Variants of a minibinder against a DinB-like protein

The target was a DinB-like domain-containing protein from Gemmatimonadota.

Target sequence: MTTPTLEWWQRGPIDGIPDMLQPVAHMLLQMRDEVPAVVSALPLQAWNARPANVASVGYHVRHIAGVLDRLFTYSRGESLNDEQFAALRREGDAVVEGEPAILLDRLSARVDVCLAELRRIDASTLADVRLIGRAKLPSTVLGCIVHGAEHSMRHLGQLIVTARVATETGA

Starting binder sequence: GLVELALELLALQEDSDVITQDQQNALVEAIDRVEAASGDPDEQRARFREFLRLAAEFAGGRMDPQVEAYARQ

Modelled complex:
């Protein structure tokens, strides 16, 4: 197709985001660009296909939005609410007619929320302890945020391969 | 309550990428069964223990012992 634009890590700082969080912003923007580029033209059956029994494209799109929501919640020292638990329970659901566009809109909106939150984070707090859940698993503000972005990129990589295989097999 | 605790445990496993989509679906079904027993504390606790057994099985021994011990309280 066209010559690819430089990836976000090579495009310089994002206005208003603290220097220490620039890699997080770059990963979120890269994922926001690549997911629609890979999946927006896929037919519904490709969204649900599970070649080699791997997670489907639909699962990845829902899960990326969910993990970002949950990890940024943890970064604030907050517990998950009922709506977040409901979304978690639905991540494995089949994608039905009309949903792909909705799921992509929700993912994009989630990234916008995350970017806005990054602009508001006081960089001096990044090493502050965060104890996760009732089990009080240890992390930090930065640890939660980096894991959210890293986990999103991990699932993007899986999504790209799954979409490619699903398309080539007619699945 | 027990439903919320089970959902917290599910979130930890999914967000650590330790379970498959099929395993996630099975855990959601187990949570649905815990929720369906909300009016019967003894049955709900029994179903919660089944959820824990499945979650530990799917983690393949990778569940943090502190997480498991807390969940059994």
């Amino acid at each position: 197709m066209t010559t690819p634009t430089l990836e976000w890590w090579q495009r310089g700082p994002i206005d208003g985001i603290p220097d220490m969080l620039q890699p997080v912003a770059h990963m979120l923007l890269q994922m926001r660009d690549e997911v629609p580029a890979v999946v927006s033209a896929l037919p519904l059956q490709a969204w649900n296909a599970r070649p080699a029994n791997v997670a489907s494209v639909g699962y990845h799109v829902r899960h990326i939005a969910g993990v970002l929501d949950r990890l940024f919640t943890y970064s604030r020292g907050e517990s998950l609410n009922d709506e977040q638990f409901a979304a978690l329970r639905r991540e494995g659901d089949a994608v039905v007619e009309g949903e792909p566009a909705i799921l992509l809109d929700r993912l994009s909106a989630r990234v916008d929320v995350c970017l806005a939150e990054l602009r508001r984070i006081d960089a001096s707090t990044l090493a502050d302890v965060r104890l996760i859940g009732r089990a009080k698993l240890p992390s930090t503000v930065l640890g939660c945020i980096v894991h959210g972005a890293e986990h999103s990129m991990r699932h993007l990589g899986q999504l790209i391969v799954t979409a490619r295989v699903a398309t080539e097999t007619g699945a | 309550g027990l439903v919320e605790l089970a959902l917290e445990l599910l979130a930890l496993q999914e967000d650590s990428d330790v379970i498959t989509q099929d395993q996630q679906n099975a855990l959601v079904e187990a949570i649905d069964r815990v929720e369906a027993a909300s009016g019967d504390p003894d049955e709900q606790r029994a179903r919660f223990r089944e959820f824990l057994r499945l979650a530990a099985e799917f983690a393949g021994g990778r569940m943090d012992p502190q997480v498991e011990a807390y969940a059994r309280q």

None of these binders was made or assayed, and all structures and effects on binding are predictions.

Trial 1. The substitutions E8D/Y70S left predicted affinity about level with that of the starting binder, which remained the template. In binder helix 1, the shorter D8 lost the salt bridge to target R134 and the contact with F85, but kept a hydrogen bond to the R134 backbone. In helix 4, S70 replaced the tyrosine's packing against R134 with another bond to that backbone, while binder Q66 bonded to the backbone of target A135 and K136. These gains may have offset the losses.

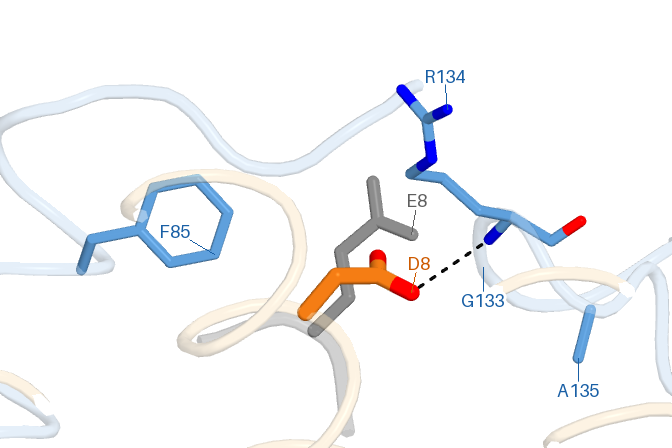
E8D beside target F85, G133, R134 and A135, with the old side chain in gray, the new one in orange and target residues in blue. In every panel, a dashed line is a polar contact in that particular model; the description keeps to bonds found in a majority of the models.

Trial 2. L7V made the modelled interaction much weaker and was not kept. Both leucine and valine lay against target F85 and R89 from helix 1, so the contacts did not explain the loss. Valine's shorter reach and lower helix propensity were possible causes.

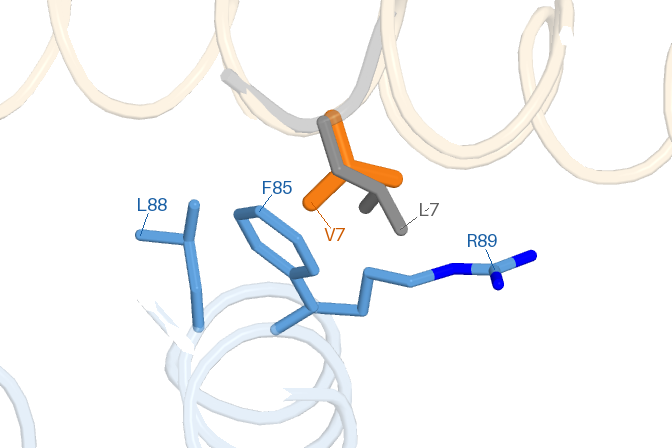
L7V with target F85, L88 and R89.

Trial 3. With E4T/I31P/D64M, predicted affinity decreased sharply, and the template stood. Binder E4 had touched target F85 and formed a salt bridge with R134, whereas I31 and D64 had only grazed target R89 and L137, respectively. The variant could not be placed reliably on the target. Proline may have disrupted helix 2, and threonine could not supply the charge of E4, but neither effect was isolated.

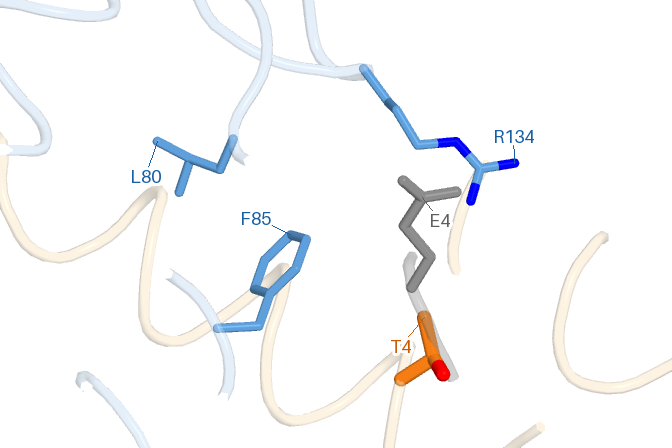
E4T with target L80, F85 and R134.

Trial 4. A11F caused a large decrease in predicted affinity and was discarded. The helix 1 alanine had sat just within reach of target R70, Y74, L80 and L88. Phenylalanine pressed against R70, L71, Y74 and L88, but binder D15 lost its contact with target L71, and binder E4 and Q24 lost polar links to target R134 and L88, respectively. The ring was probably too bulky to enter this space without disturbing the surrounding fit.

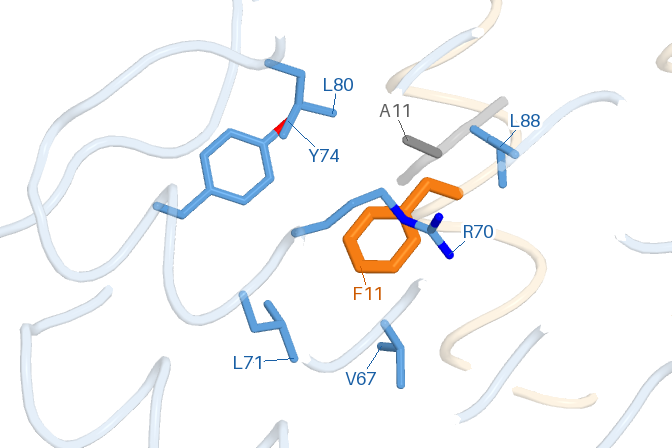
A11F among target R70, L71, Y74, L80 and L88.

Trial 5. L12V made no appreciable difference to the modelled interaction, so the template was retained. Either side chain met target L137 from helix 1. The same shortening that had been costly at binder position 7 was thus tolerated here.

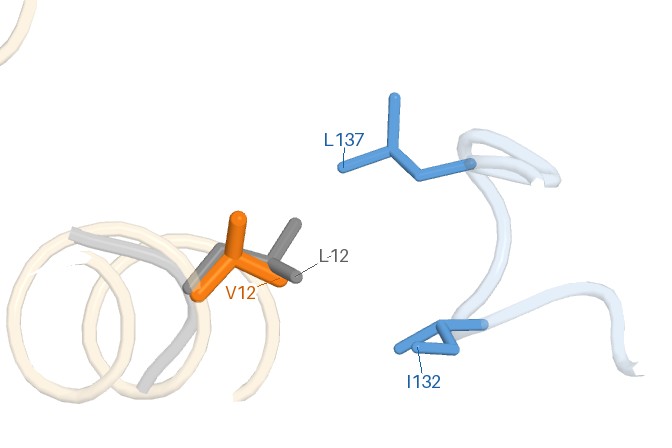
L12V with target I132 and L137.

Trial 6. The modelled interaction became weaker with E35S, which was not adopted. E35 in binder helix 2 had formed a salt bridge with target R89, and serine made no lasting contact with the target. The charge pair appeared to matter even though binder D32 also engaged that arginine.

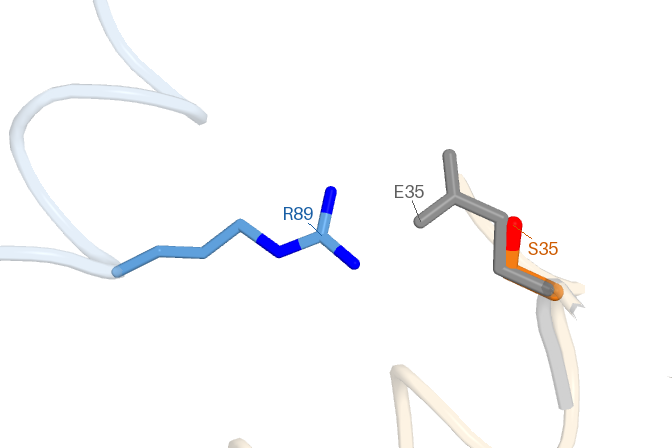
E35S with target R89.

Trial 7. E14R/Y70L increased predicted affinity and became the template. In helix 1, E14 had touched target H63 and L88 while holding its negative charge near target E91. Arginine kept both contacts, removed the like-charge pairing and hydrogen-bonded to target Y59 and H63. Binder L70 rested against target R134 and A135, as tyrosine had. Elsewhere, binder D17 gained a hydrogen bond to target H155, and binder E8 lost its bond to the R134 backbone. Relief of repulsion was a plausible cause, although the substitutions were not tried separately.

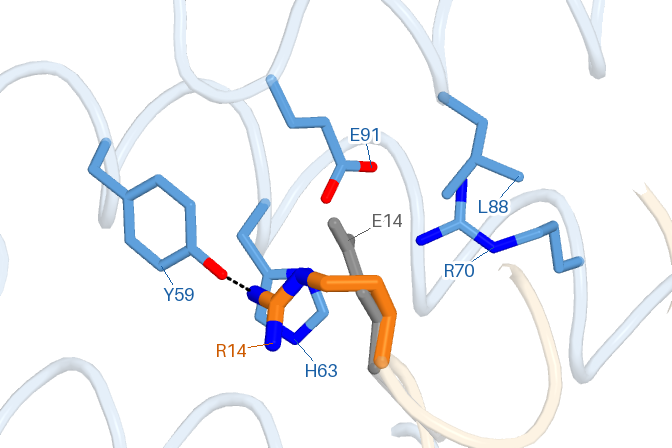
E14R with target Y59, H63, L88 and E91.

Trial 8. L7I/R14F gave a far weaker modelled interaction, leaving the template in place. Binder F14 still touched target Y59 and H63 but lost the hydrogen bonds to them and the contact with L88. Binder I7 stayed against target F85 and R89. Isoleucine, like the valine of trial 2, branches at the beta carbon, so position 7 could have contributed as well as position 14.

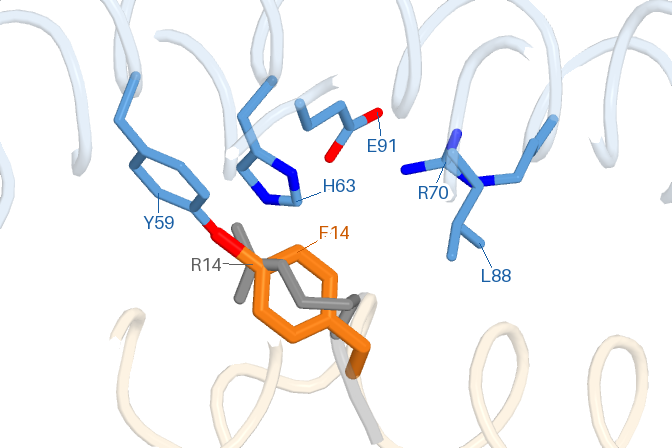
R14F with target Y59, H63, L88 and E91.

Trial 9. Predicted affinity decreased with Q21E, and the substitution was dropped. From helix 2, Q21 had hydrogen-bonded to the backbone of target S56 and G92. Glutamate gained a salt bridge with target R50 but gave up the G92 bond and a contact with A55. An amide can donate a hydrogen bond where a carboxylate cannot, which may have mattered more than the added charge pair.

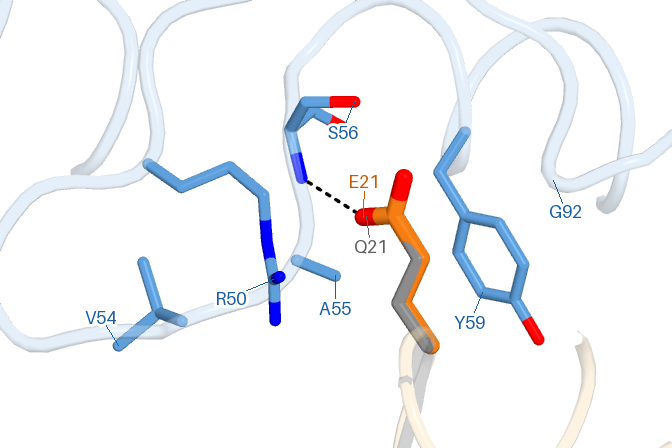
Q21E with target R50, A55, S56, Y59 and G92.

Trial 10. R14A/F48Y/L70F strengthened the modelled interaction, and all three substitutions were carried forward. Binder A14 made only a hydrogen bond from its backbone to target H63, and Y48 in helix 3 had no persistent target contact. Binder F70 took over the leucine's contacts with target R134 and A135. Binder Q24 gained a hydrogen bond to target Y59, and binder E8 recovered its bond to the R134 backbone. No single substitution could be credited, but arginine was evidently dispensable, perhaps because alanine also avoided repelling target E91.

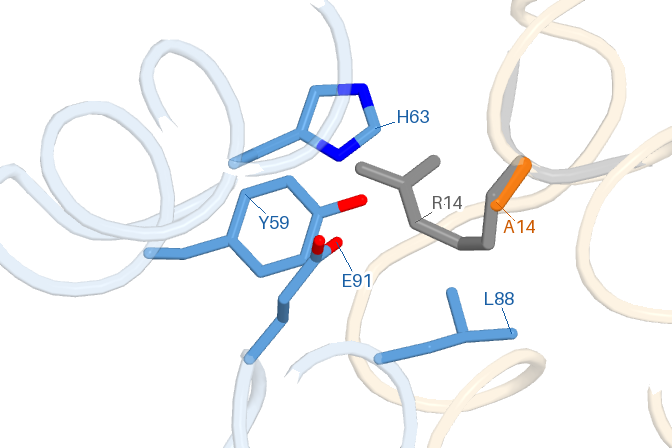
R14A with target Y59, H63, L88 and E91.

Trial 11. After F70Y, predicted affinity was essentially unchanged, and the template kept phenylalanine. The helix 4 tyrosine still lay against target R134, though no longer against A135. Its hydroxyl seemed to offer no net benefit.

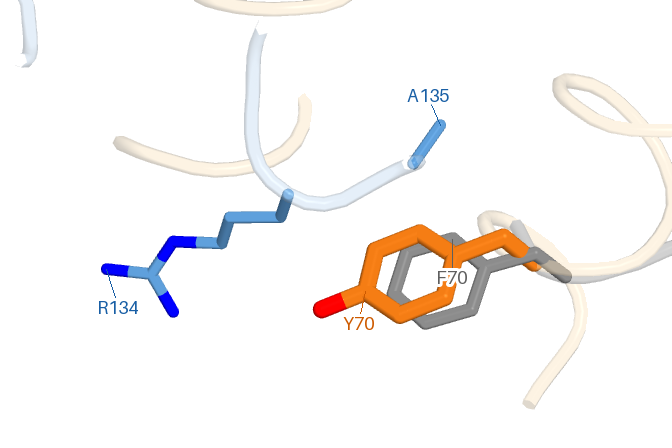
F70Y with target R134 and A135.

Trial 12. E8D, now made alone, left the modelled interaction about as strong as before and did not enter the template. As in trial 1, aspartate lost the contact with target F85 and the salt bridge to R134, while touching G133 and R134 and keeping the backbone hydrogen bond. Binder D17 also gained a contact with target R154. The salt bridge from position 8 therefore appeared replaceable.

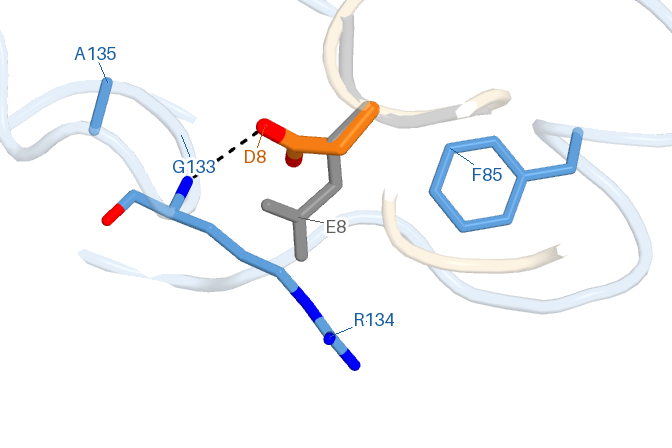
E8D with target F85, G133, R134 and A135.

Trial 13. Predicted affinity increased with A69F, which gave the new template. The helix 4 alanine had made no stable contact, whereas phenylalanine reached target R134 and A135. Binder F70 ceased to touch R134, and binder E8 lost its hydrogen bond to that residue's backbone. Laying a broad nonpolar ring against this target loop apparently outweighed both losses.

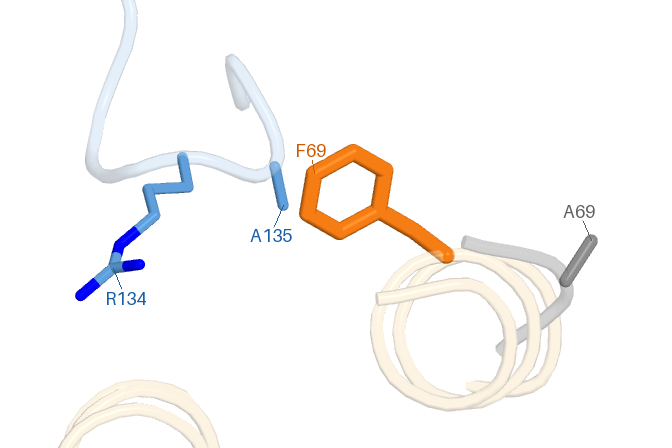
A69F with target R134 and A135.

Trial 14. D17E/Q24W weakened the modelled interaction greatly and was set aside. In the loop after binder helix 1, D17 had contacted target H151 and formed a salt bridge with R154, but the longer glutamate only brushed them. In helix 2, tryptophan lay against target Y59, L88 and E91 without the hydrogen bonds that Q24 had made to them. Binder N25 also lost its hold on target G92. Either substitution could have spoiled a closely matched polar arrangement.

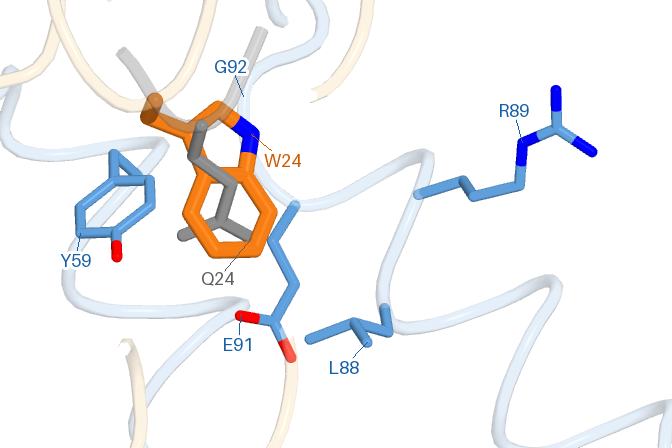
Q24W with target Y59, L88, E91 and G92.

Trial 15. Q21D/V28W decreased predicted affinity, so the template did not change. Both positions lay in helix 2. Binder D21 paired with target R50 but lost the backbone hydrogen bonds to S56 and G92, a trade resembling that of trial 9. Binder W28 touched target L88 as well as R89, while binder L7 lost contact with R89 and binder E4 lost its salt bridge. Crowding by the indole may have added to the cost of the missing hydrogen bonds.

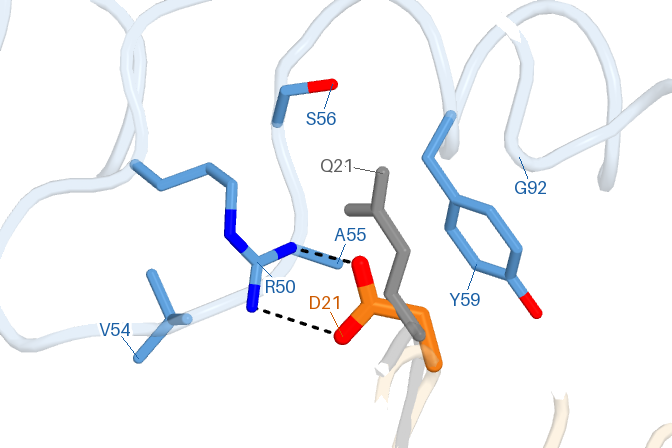
Q21D with target R50, A55, S56, Y59 and G92.

Trial 16. The modelled interaction was weaker after L5Q/D15S/F69R, and none of the three was kept. In helix 1, D15 had formed a salt bridge with target R70 and nestled against V67, R70 and L71. Serine reduced this to a hydrogen bond with R70, although its backbone still bonded to target H147. Binder Q5 preserved the leucine's contact with target R134. Binder R69 lost the ring's contacts with R134 and A135, possibly through repulsion between the arginines. Positions 15 and 69 were the likelier sources of the decline.

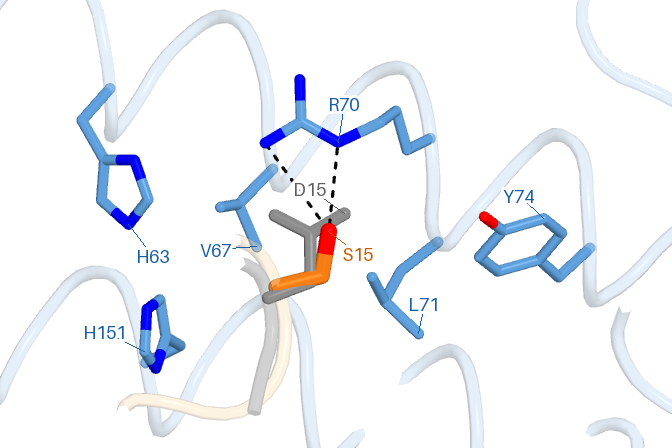
D15S with target V67, R70 and L71.

Trial 17. L5A/D15K brought a steep decrease in predicted affinity and was rejected. Binder A5 scarcely reached target R134, against which leucine had rested. Binder K15 touched only target L71, having lost both the salt bridge to R70 and the backbone hydrogen bond to H147. Placing a positive charge near R70 was probably unfavorable, although the truncation at position 5 may have shared responsibility.

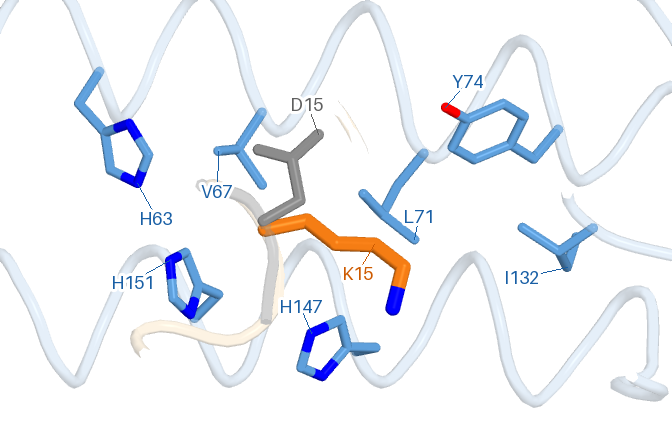
D15K with target V67, L71 and H147.

The best design was the template from trial 13. It differed from the start by E14A/F48Y/A69F/Y70F and had much higher predicted affinity, with a confidently modelled interface.

Final binder sequence: GLVELALELLALQADSDVITQDQQNALVEAIDRVEAASGDPDEQRARYREFLRLAAEFAGGRMDPQVEFFARQ

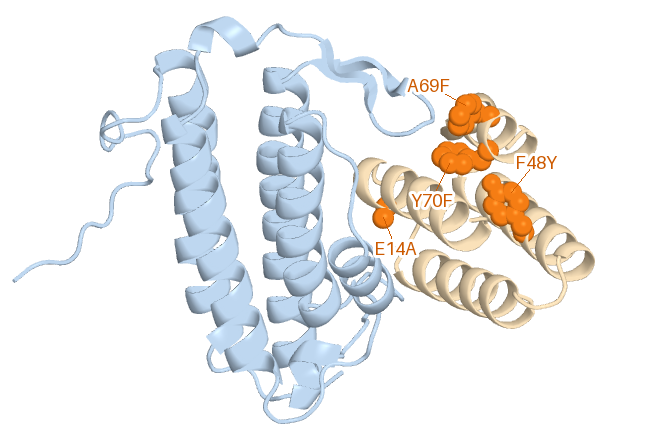
The final complex, with the target in pale blue, the binder in pale orange and the side chains that differ from the start as orange spheres.

The predictions favored a binder that met the target's arginines with acidic side chains. Binder D15 paired with target R70, D17 with R154, D22 with R50, D32 and E35 with R89, and E4 and E8 with R134. Of these pairs, only that of E35 was supported by a single substitution, and that of E8 could be spared. Acids were not favored everywhere: the better designs had alanine or arginine at binder position 14, near target E91. Glutamine was preferred at binder positions 21 and 24, where it hydrogen-bonded to the target backbone.

For nonpolar contacts, the predictions favored leucine at binder position 7, against target F85 and R89, and phenylalanine at position 69, against target R134 and A135. Binder position 12 accepted leucine or valine, and position 70 phenylalanine or tyrosine. The clearest things to avoid were valine at 7, a bulky ring at 11, glutamate at 21 and loss of the acid at 35. Combined substitutions also argued, less directly, against removing or reversing the charge at 15, lengthening D17, placing tryptophan at 24 or 28, and putting proline within helix 2.